The target was a Hyphomicrobiales protein containing a microcin J25-processing protein McjB C-terminal domain. Its binding site consisted largely of loops, with several basic and acidic side chains beside a hydrophobic patch. The binder was an antibody Fv.

Target sequence: MQEFLEALAEIKAEFSAEPPMTDDELVEFATEFRDDLLGGQESKLMCAAVCWPLASYLRFCGVECKCVESDLGSVNHVWIKLADGRALDPNADQFNSEAKRWPAVYLGRRVELHI

Starting Fv: VH: QVQLQQSGAELARPGASVKLSCKASGYTFTEYAMSWVKQRTGQGLEWIGENYPGYSTTYHNEKFRGKATLTADKSSSTAYVQLSSLTSEDSAVYFCARFSDDYYFDYWGQGTLVTVSA VL: DVLMTQTPLSLPVSLGDQASISCRSSQSLLTDFGKNLLEWYLQKPGQSPKLLIYKASKRASGVPDRFSGSGSGTDFTLKISRVEAEDLGVYYCFQNSELPDTFGGGTKLEIK

Folding the sequences together gives this model.
Amino acid sequence: MQEFLEALAEIKAEFSAEPPMTDDELVEFATEFRDDLLGGQESKLMCAAVCWPLASYLRFCGVECKCVESDLGSVNHVWIKLADGRALDPNADQFNSEAKRWPAVYLGRRVELHI
Amino acid sequence: QVQLQQSGAELARPGASVKLSCKASGYTFTEYAMSWVKQRTGQGLEWIGENYPGYSTTYHNEKFRGKATLTADKSSSTAYVQLSSLTSEDSAVYFCARFSDDYYFDYWGQGTLVTVSA
Amino acid sequence: DVLMTQTPLSLPVSLGDQASISCRSSQSLLTDFGKNLLEWYLQKPGQSPKLLIYKASKRASGVPDRFSGSGSGTDFTLKISRVEAEDLGVYYCFQNSELPDTFGGGTKLEIK
């Protein structure tokens, strides 16, 4: 965790005149954050536990975002809405099935998980 | 009131470029994607792509890669599409449309006619 | 790309008639959570398109209840129970479940 905070401060200083993080940097950071938090366990049922602290750290680095909950019928799903309205979802793979595989961290336009 | 006010008609020669604008008002410009839609005379609608002004991120229909460049100016709340290397196939009405949180186009500009003639 | 096929291309009606428009997608628009990512837009002459139906069957705000959408997966239908003059124009189905977003070819609703 301490190494992540130091890396975030370094990134923030380097990119202060532009968006604090690029899309690739957001995905990379969110991946490292969720993996450290989950400790190698699957992300199933952990979406709020990952998203709340992740959103807090992203806001510390100047990334405007908030946690949002979607009602998927059988389950509620927590994900992070970026200021531009896109989804950053560090738990998308919890919905993996034989028919459809999600990335561990999804960044992009909102999809069926976020509607 | 949400409004999308598009720039006026363009008459251009083959090989030229034009830049169309869509000025947004009545909402926080950076919070929504802006899409562009092409409609050739007497024909249907074709999605060009969308731009996310808050991150300057664009998702393109690959058919329009290299033809259409989507940008935005946050300070003026204005979205742009630049059409390059114009041909007669580019003669069309171009709409901007806002992509809502519920993932449909809830507001549209009035359209800008582009005419490309030799 | 997801191909959206509309039929008929032209639908002549008399005012007060029922109208039915079909849209077929080349792949399923049904999500794993039971939602169909299919929309219907109306473009009146000289105007921009306007949303009528989203998620296959939900009416947008301000849309009269004479408009109804149905269908699932790859086959969808828009029905107008009693056509009024303000309903004339071109109807488009639209999907945004997979990039690139795509429209159907359109169905022109016109007076006989």

All structures and binding effects described here were inferred by computation, not observed experimentally. Residues are numbered sequentially along each chain; binder residues are marked VH or VL, and unmarked residues belong to the target. In the starting model, VH Glu50 and VL Asp101 formed salt bridges with Arg109, CDR-H2 lay against Asp84 and Arg86, and CDR-L1 covered the hydrophobic patch. Each candidate was compared with its parent sequence, the best design up to that point.

## Candidate 1

VH Tyr52Phe/VL Phe33Tyr removed a hydroxyl from the ring against Asp84 and Arg86 and added one to the ring against Leu72, Phe95, Glu112 and Leu113. The variant was predicted to bind on par with the parent sequence and was set aside. Both rings kept their partners, and VH Phe52 also reached Arg109.

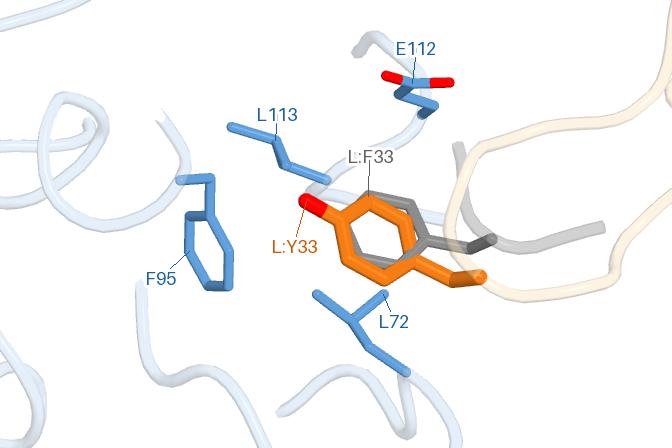
VL Phe33Tyr (old side chain gray, new orange) with target Leu72, Phe95, Glu112 and Leu113 (blue). In every panel, a dashed line is a polar contact in that particular model; the text follows the consensus of the predictions, so the two can differ.

## Candidate 2

VH Tyr52Ser removed the ring resting on Asp84 and Arg86. Modelled engagement persisted essentially unchanged, and the parent stayed. Serine touched both residues, suggesting that these contacts did not require a ring.

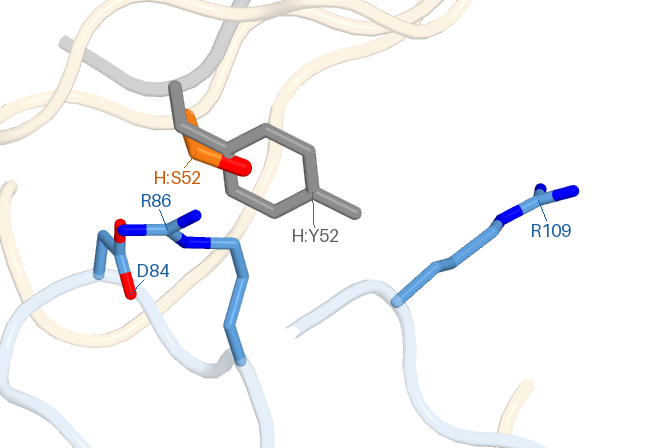
VH Tyr52Ser with Asp84, Arg86 and Arg109.

## Candidate 3

VH Asp101Glu lengthened a CDR-H3 acid that paired with Lys81 and Arg110 and made a backbone hydrogen bond to Arg110. Carrying it, the binder was expected to attach more firmly, and it became the parent sequence. Glutamate kept the Lys81 bridge and backbone bond, but the Arg110 bridge disappeared, as did a bond from VL Lys35 to Ile115. These contacts did not explain the gain.

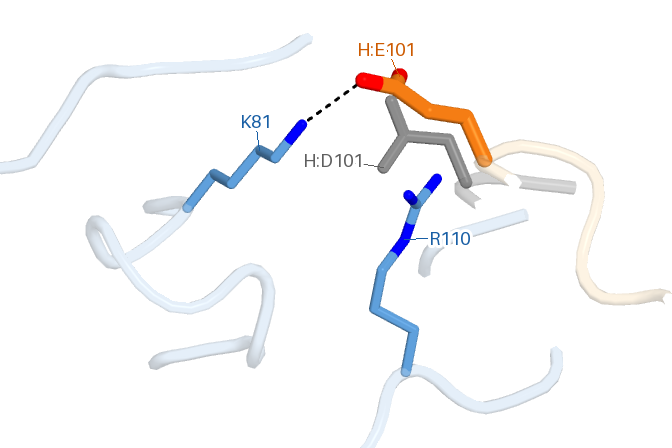
VH Asp101Glu with Lys81 and Arg110.

## Candidate 4

VH Phe99Leu replaced a CDR-H3 ring that grazed Arg109. On this prediction, binding would be little different, so the mutation was dropped. Leucine made no lasting target contact, implying that the ring had contributed little.

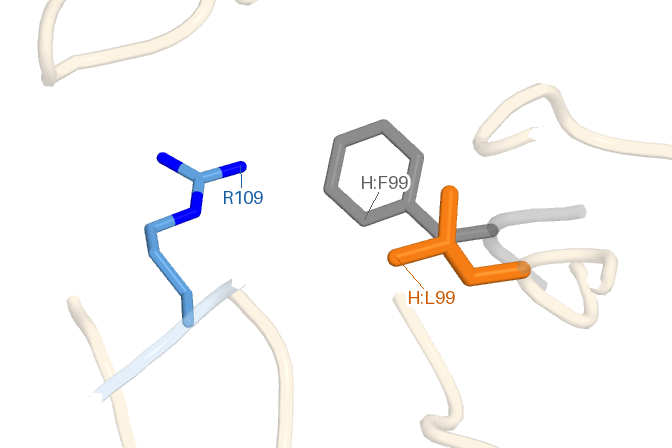
VH Phe99Leu with Arg109.

## Candidate 5

VH Tyr52Met/VL Leu99Pro changed the tyrosine now against Asp84, Arg86 and Arg109, and a CDR-L3 leucine against Arg109. Predicted binding was greatly reduced, and the pair was discarded. No reliable complex emerged. Proline may have distorted the loop, but neither mutation was tested alone.

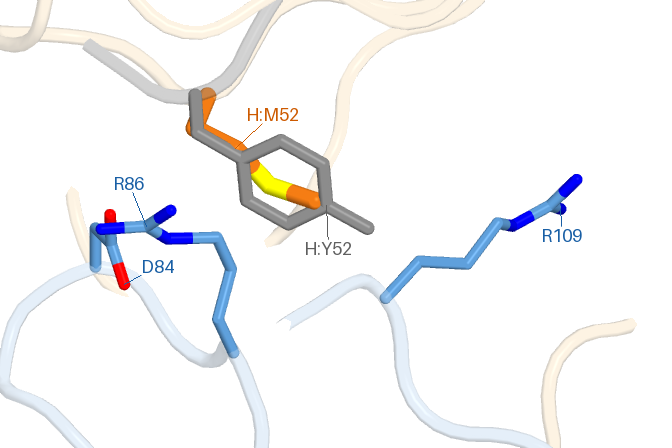
VH Tyr52Met with Asp84, Arg86 and Arg109.

## Candidate 6

VL Leu99Trp enlarged the same leucine beside Arg109. Relative to the parent sequence, it hardly altered the computed association and was not kept. Tryptophan also lay against Arg109, its extra surface apparently adding nothing.

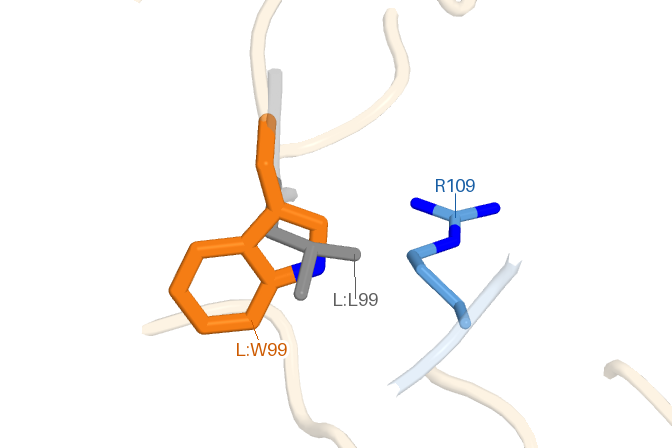
VL Leu99Trp with Arg109.

## Candidate 7

VH Tyr32Phe/VH Tyr52Phe removed hydroxyls from a CDR-H1 ring brushing Asp84 and the CDR-H2 ring contacting Asp84, Arg86 and Arg109. The variant was predicted to bind more weakly and was rejected. Both rings retained their contacts and VH Glu101 gained a salt bridge to Arg110, leaving the decline unexplained.

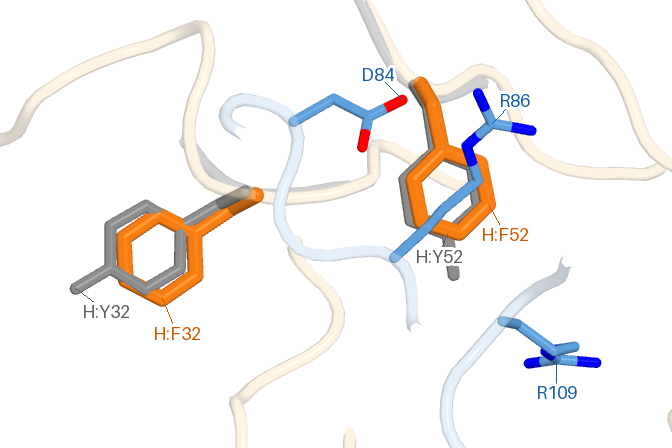
VH Tyr32Phe/VH Tyr52Phe with Asp84, Arg86 and Arg109.

## Candidate 8

VH Tyr52Phe alone altered the ring against Asp84, Arg86 and Arg109. Modelled engagement waned, and the parent was retained. The ring kept its neighbours and VH Glu101 again bridged Arg110, but VH Tyr59 left Arg86 and VH Tyr103 lost its hydrogen bond to the Arg110 backbone. The cost may have been indirect and dependent on background, since candidates 1 and 2 tolerated losing this hydroxyl.

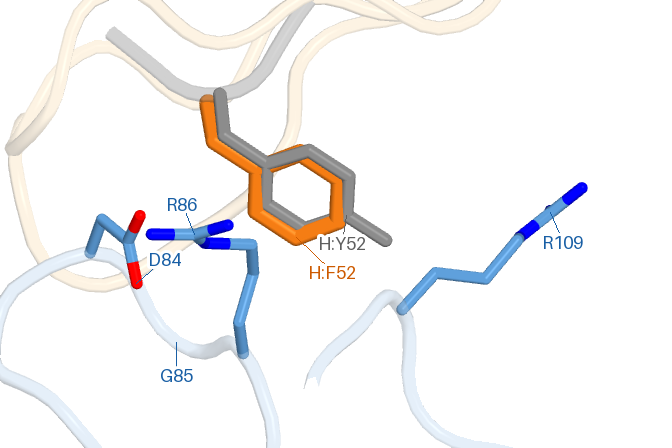
VH Tyr52Phe with Asp84, Gly85, Arg86 and Arg109.

## Candidate 9

VH Glu101Arg/VL Phe33Ile reversed the charge paired with Lys81 and replaced the ring covering Leu72, Phe95, Glu112 and Leu113. The binder was expected to attach far less firmly and was abandoned. It could not be placed with confidence. Repulsion from Lys81 and Arg110, poorer hydrophobic packing, or both may have been responsible.

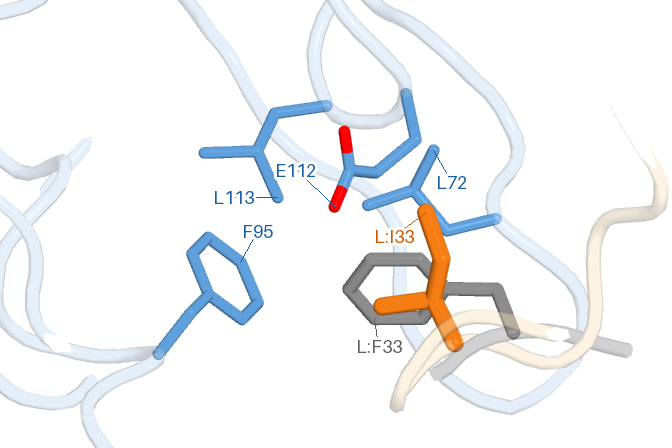
VL Phe33Ile with Leu72, Phe95, Glu112 and Leu113.

## Candidate 10

VH Glu31Asn neutralized a CDR-H1 residue in light contact with Ala83, Asp84 and Gly85. By prediction, binding would be much the same, and the parent stood. Asparagine remained equally peripheral, so charge here seemed unimportant.

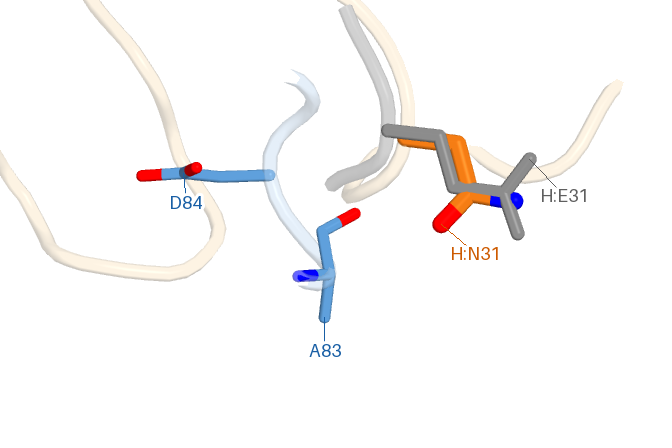
VH Glu31Asn with Ala83 and Asp84.

## Candidate 11

VH Gly54Val/VH Tyr103Trp enlarged a CDR-H2 glycine skimming Asp84 and a CDR-H3 tyrosine that touched Arg110 and Ile115 and bonded to the Arg110 backbone. Computed binding was maintained, and neither was adopted. Valine settled against Ala83 and Asp84, while tryptophan kept the packing without the hydrogen bond and VH Tyr55 left Leu26 and Asp84. Gains and losses possibly cancelled.

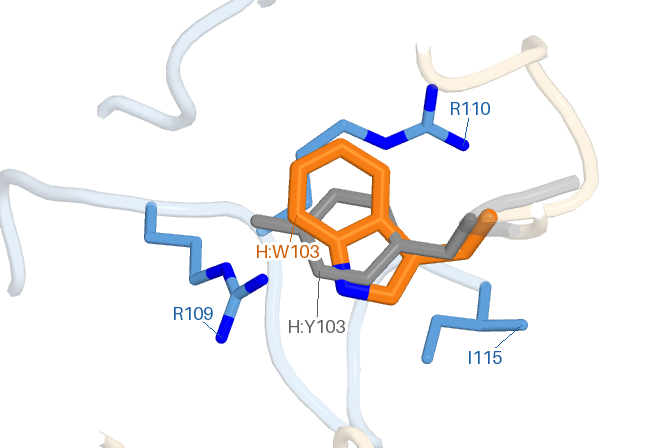
VH Tyr103Trp with Arg109, Arg110 and Ile115.

## Candidate 12

VH Tyr32Leu/VH Phe99Leu replaced rings that only brushed Asp84 and Arg109, respectively. The pair left the predicted association about the same and was not carried forward. Neither leucine steadily touched the target, consistent with both positions being marginal.

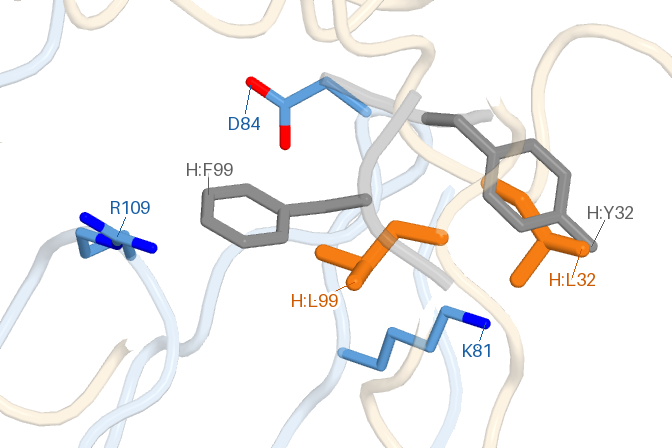
VH Tyr32Leu/VH Phe99Leu with Lys81, Asp84 and Arg109.

## Candidate 13

VH Tyr55Ser/VL Asp32Gln shrank a CDR-H2 residue lying against Pro19, Leu26, Asp84 and Arg86, and neutralized a CDR-L1 acid that made a backbone hydrogen bond to Glu112 but sat near its like charge. The variant was predicted to bind much more strongly and became the parent sequence.

Serine hydrogen-bonded to Asp84, and glutamine kept the Glu112 bond while adding one to the Phe95 backbone. New hydrogen bonds also joined VH Thr57 to Arg86 and VH Tyr59 to the Arg109 backbone. Relieved repulsion and a better-seated CDR-H2 were plausible causes, although the two contributions were not separated.

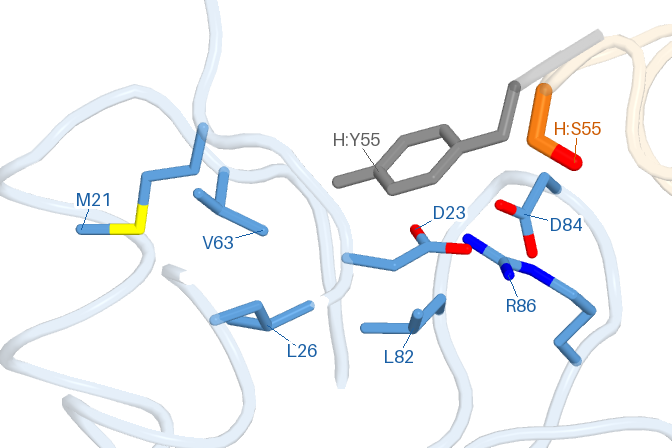
VH Tyr55Ser with target residues including Leu26, Asp84 and Arg86.

## Candidate 14

VH Glu31Ser shortened the residue bordering Ala83, Asp84 and Gly85. Modelled engagement held steady, so the parent remained. Serine gained a hydrogen bond to the Ala83 backbone, perhaps worth little at an edge where water competes.

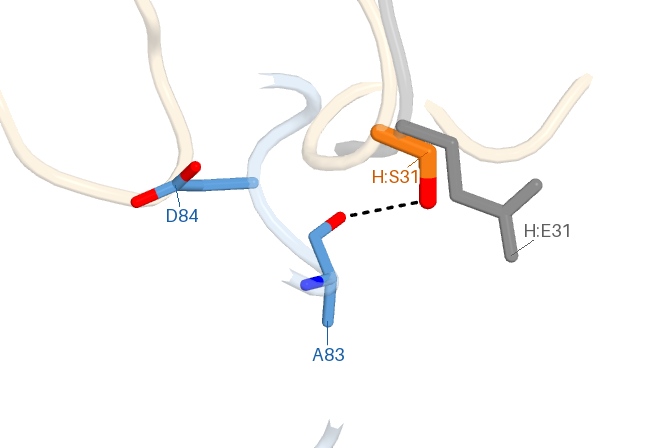
VH Glu31Ser with Ala83 and Asp84.

## Candidate 15

VH Tyr59Glu/VL Asp101His changed two partners of Arg109: a tyrosine that lay against it and bonded to its backbone, and an aspartate that paired with its charge. The binder was expected to hold less firmly and was rejected. Glutamate made no stable contact, histidine only grazed Arg109, and the VH Glu50 salt bridge also vanished. Dismantling this network probably caused the decline.

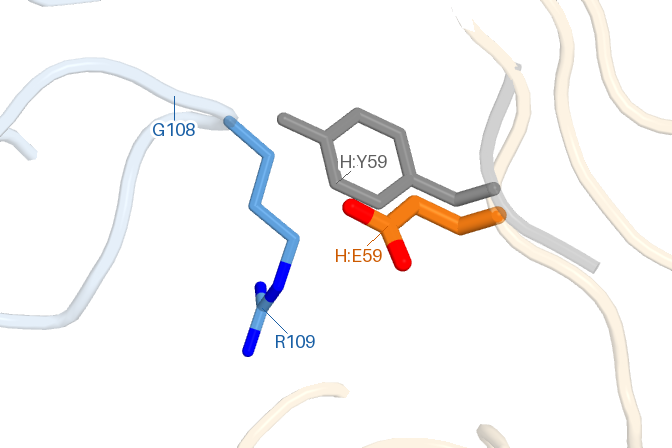
VH Tyr59Glu with Gly108 and Arg109.

## Candidate 16

VH Thr58Val/VH Glu101Asp changed a CDR-H2 residue without steady target contact and shortened the acid that now bridged both Lys81 and Arg110. Predicted binding was maintained, and the parent was kept. Valine stayed clear of the target, and aspartate preserved both bridges and the backbone bond, suggesting that either acid could serve in this background.

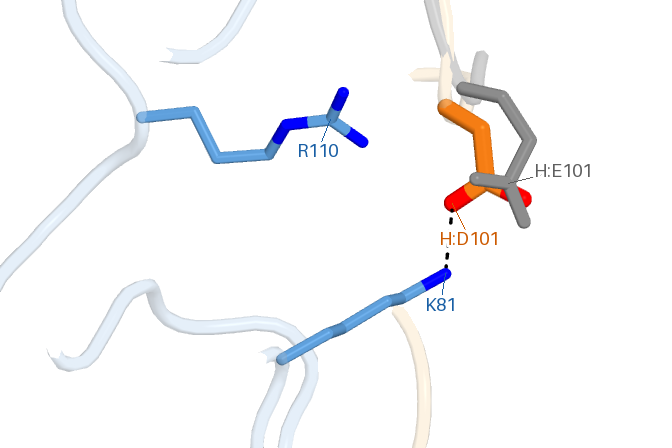
VH Glu101Asp with Lys81 and Arg110.

## Candidate 17

VH Tyr52Lys/VL Asp101Tyr replaced the ring against Gly85, Arg86 and Arg109 and an acid paired with Arg109. The pair sharply weakened the computed association and was discarded. No dependable binding geometry was obtained. Adding a positive charge and removing a negative one beside these arginines was probably unfavorable.

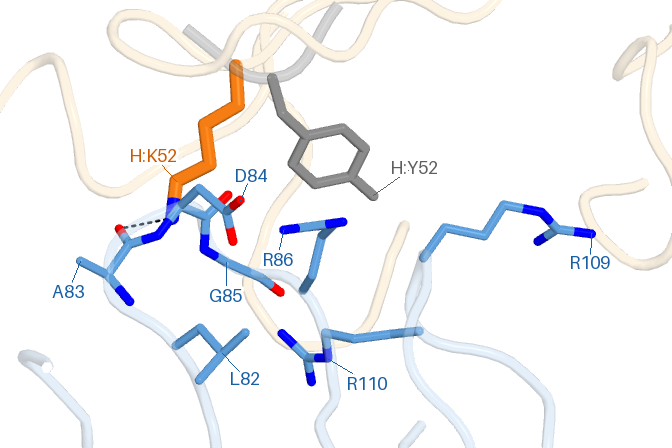
VH Tyr52Lys with target residues including Asp84, Arg86, Arg109 and Arg110.

## Best design and target preferences

The best design was candidate 13, which carried VH Tyr55Ser/VH Asp101Glu/VL Asp32Gln. It was predicted to bind far better than the starting Fv, with moderate confidence in the modelled interface.

Final Fv: VH: QVQLQQSGAELARPGASVKLSCKASGYTFTEYAMSWVKQRTGQGLEWIGENYPGSSTTYHNEKFRGKATLTADKSSSTAYVQLSSLTSEDSAVYFCARFSEDYYFDYWGQGTLVTVSA VL: DVLMTQTPLSLPVSLGDQASISCRSSQSLLTQFGKNLLEWYLQKPGQSPKLLIYKASKRASGVPDRFSGSGSGTDFTLKISRVEAEDLGVYYCFQNSELPDTFGGGTKLEIK

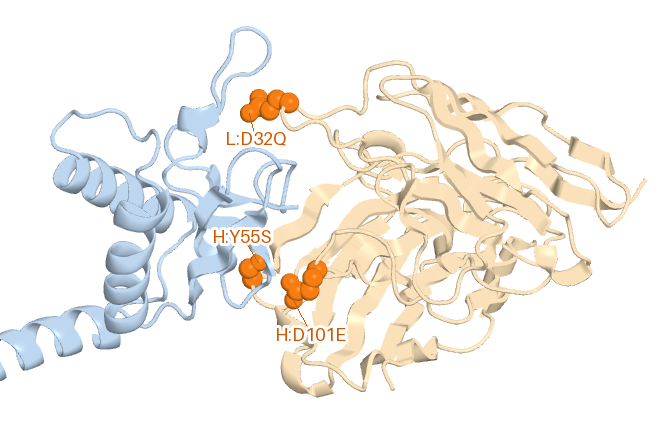
The final complex, with the target pale blue, the binder pale orange and mutated side chains as orange spheres.

The predictions favored acids facing the target's basic residues: VH Glu50 and VL Asp101 at Arg109, and VH Glu101 (or, in the later background, aspartate) at Lys81 and Arg110. Tyrosines at VH 52, 59 and 103 packed around the arginines, and an aromatic ring at VL 33 covered the Leu72, Phe95 and Leu113 patch. The largest predicted gain combined a small hydrogen-bonding residue at VH 55, facing Asp84, with a neutral amide at VL 32, beside Glu112. VH 31, 32 and 99 appeared to offer little.

The models argued against VH Tyr52Phe once VH Glu101 was present. On the evidence of paired mutations only, they also disfavored positive charge at VH 52 or 101, proline at VL 99, loss of the VL 33 ring, and stripping Arg109 of its partners.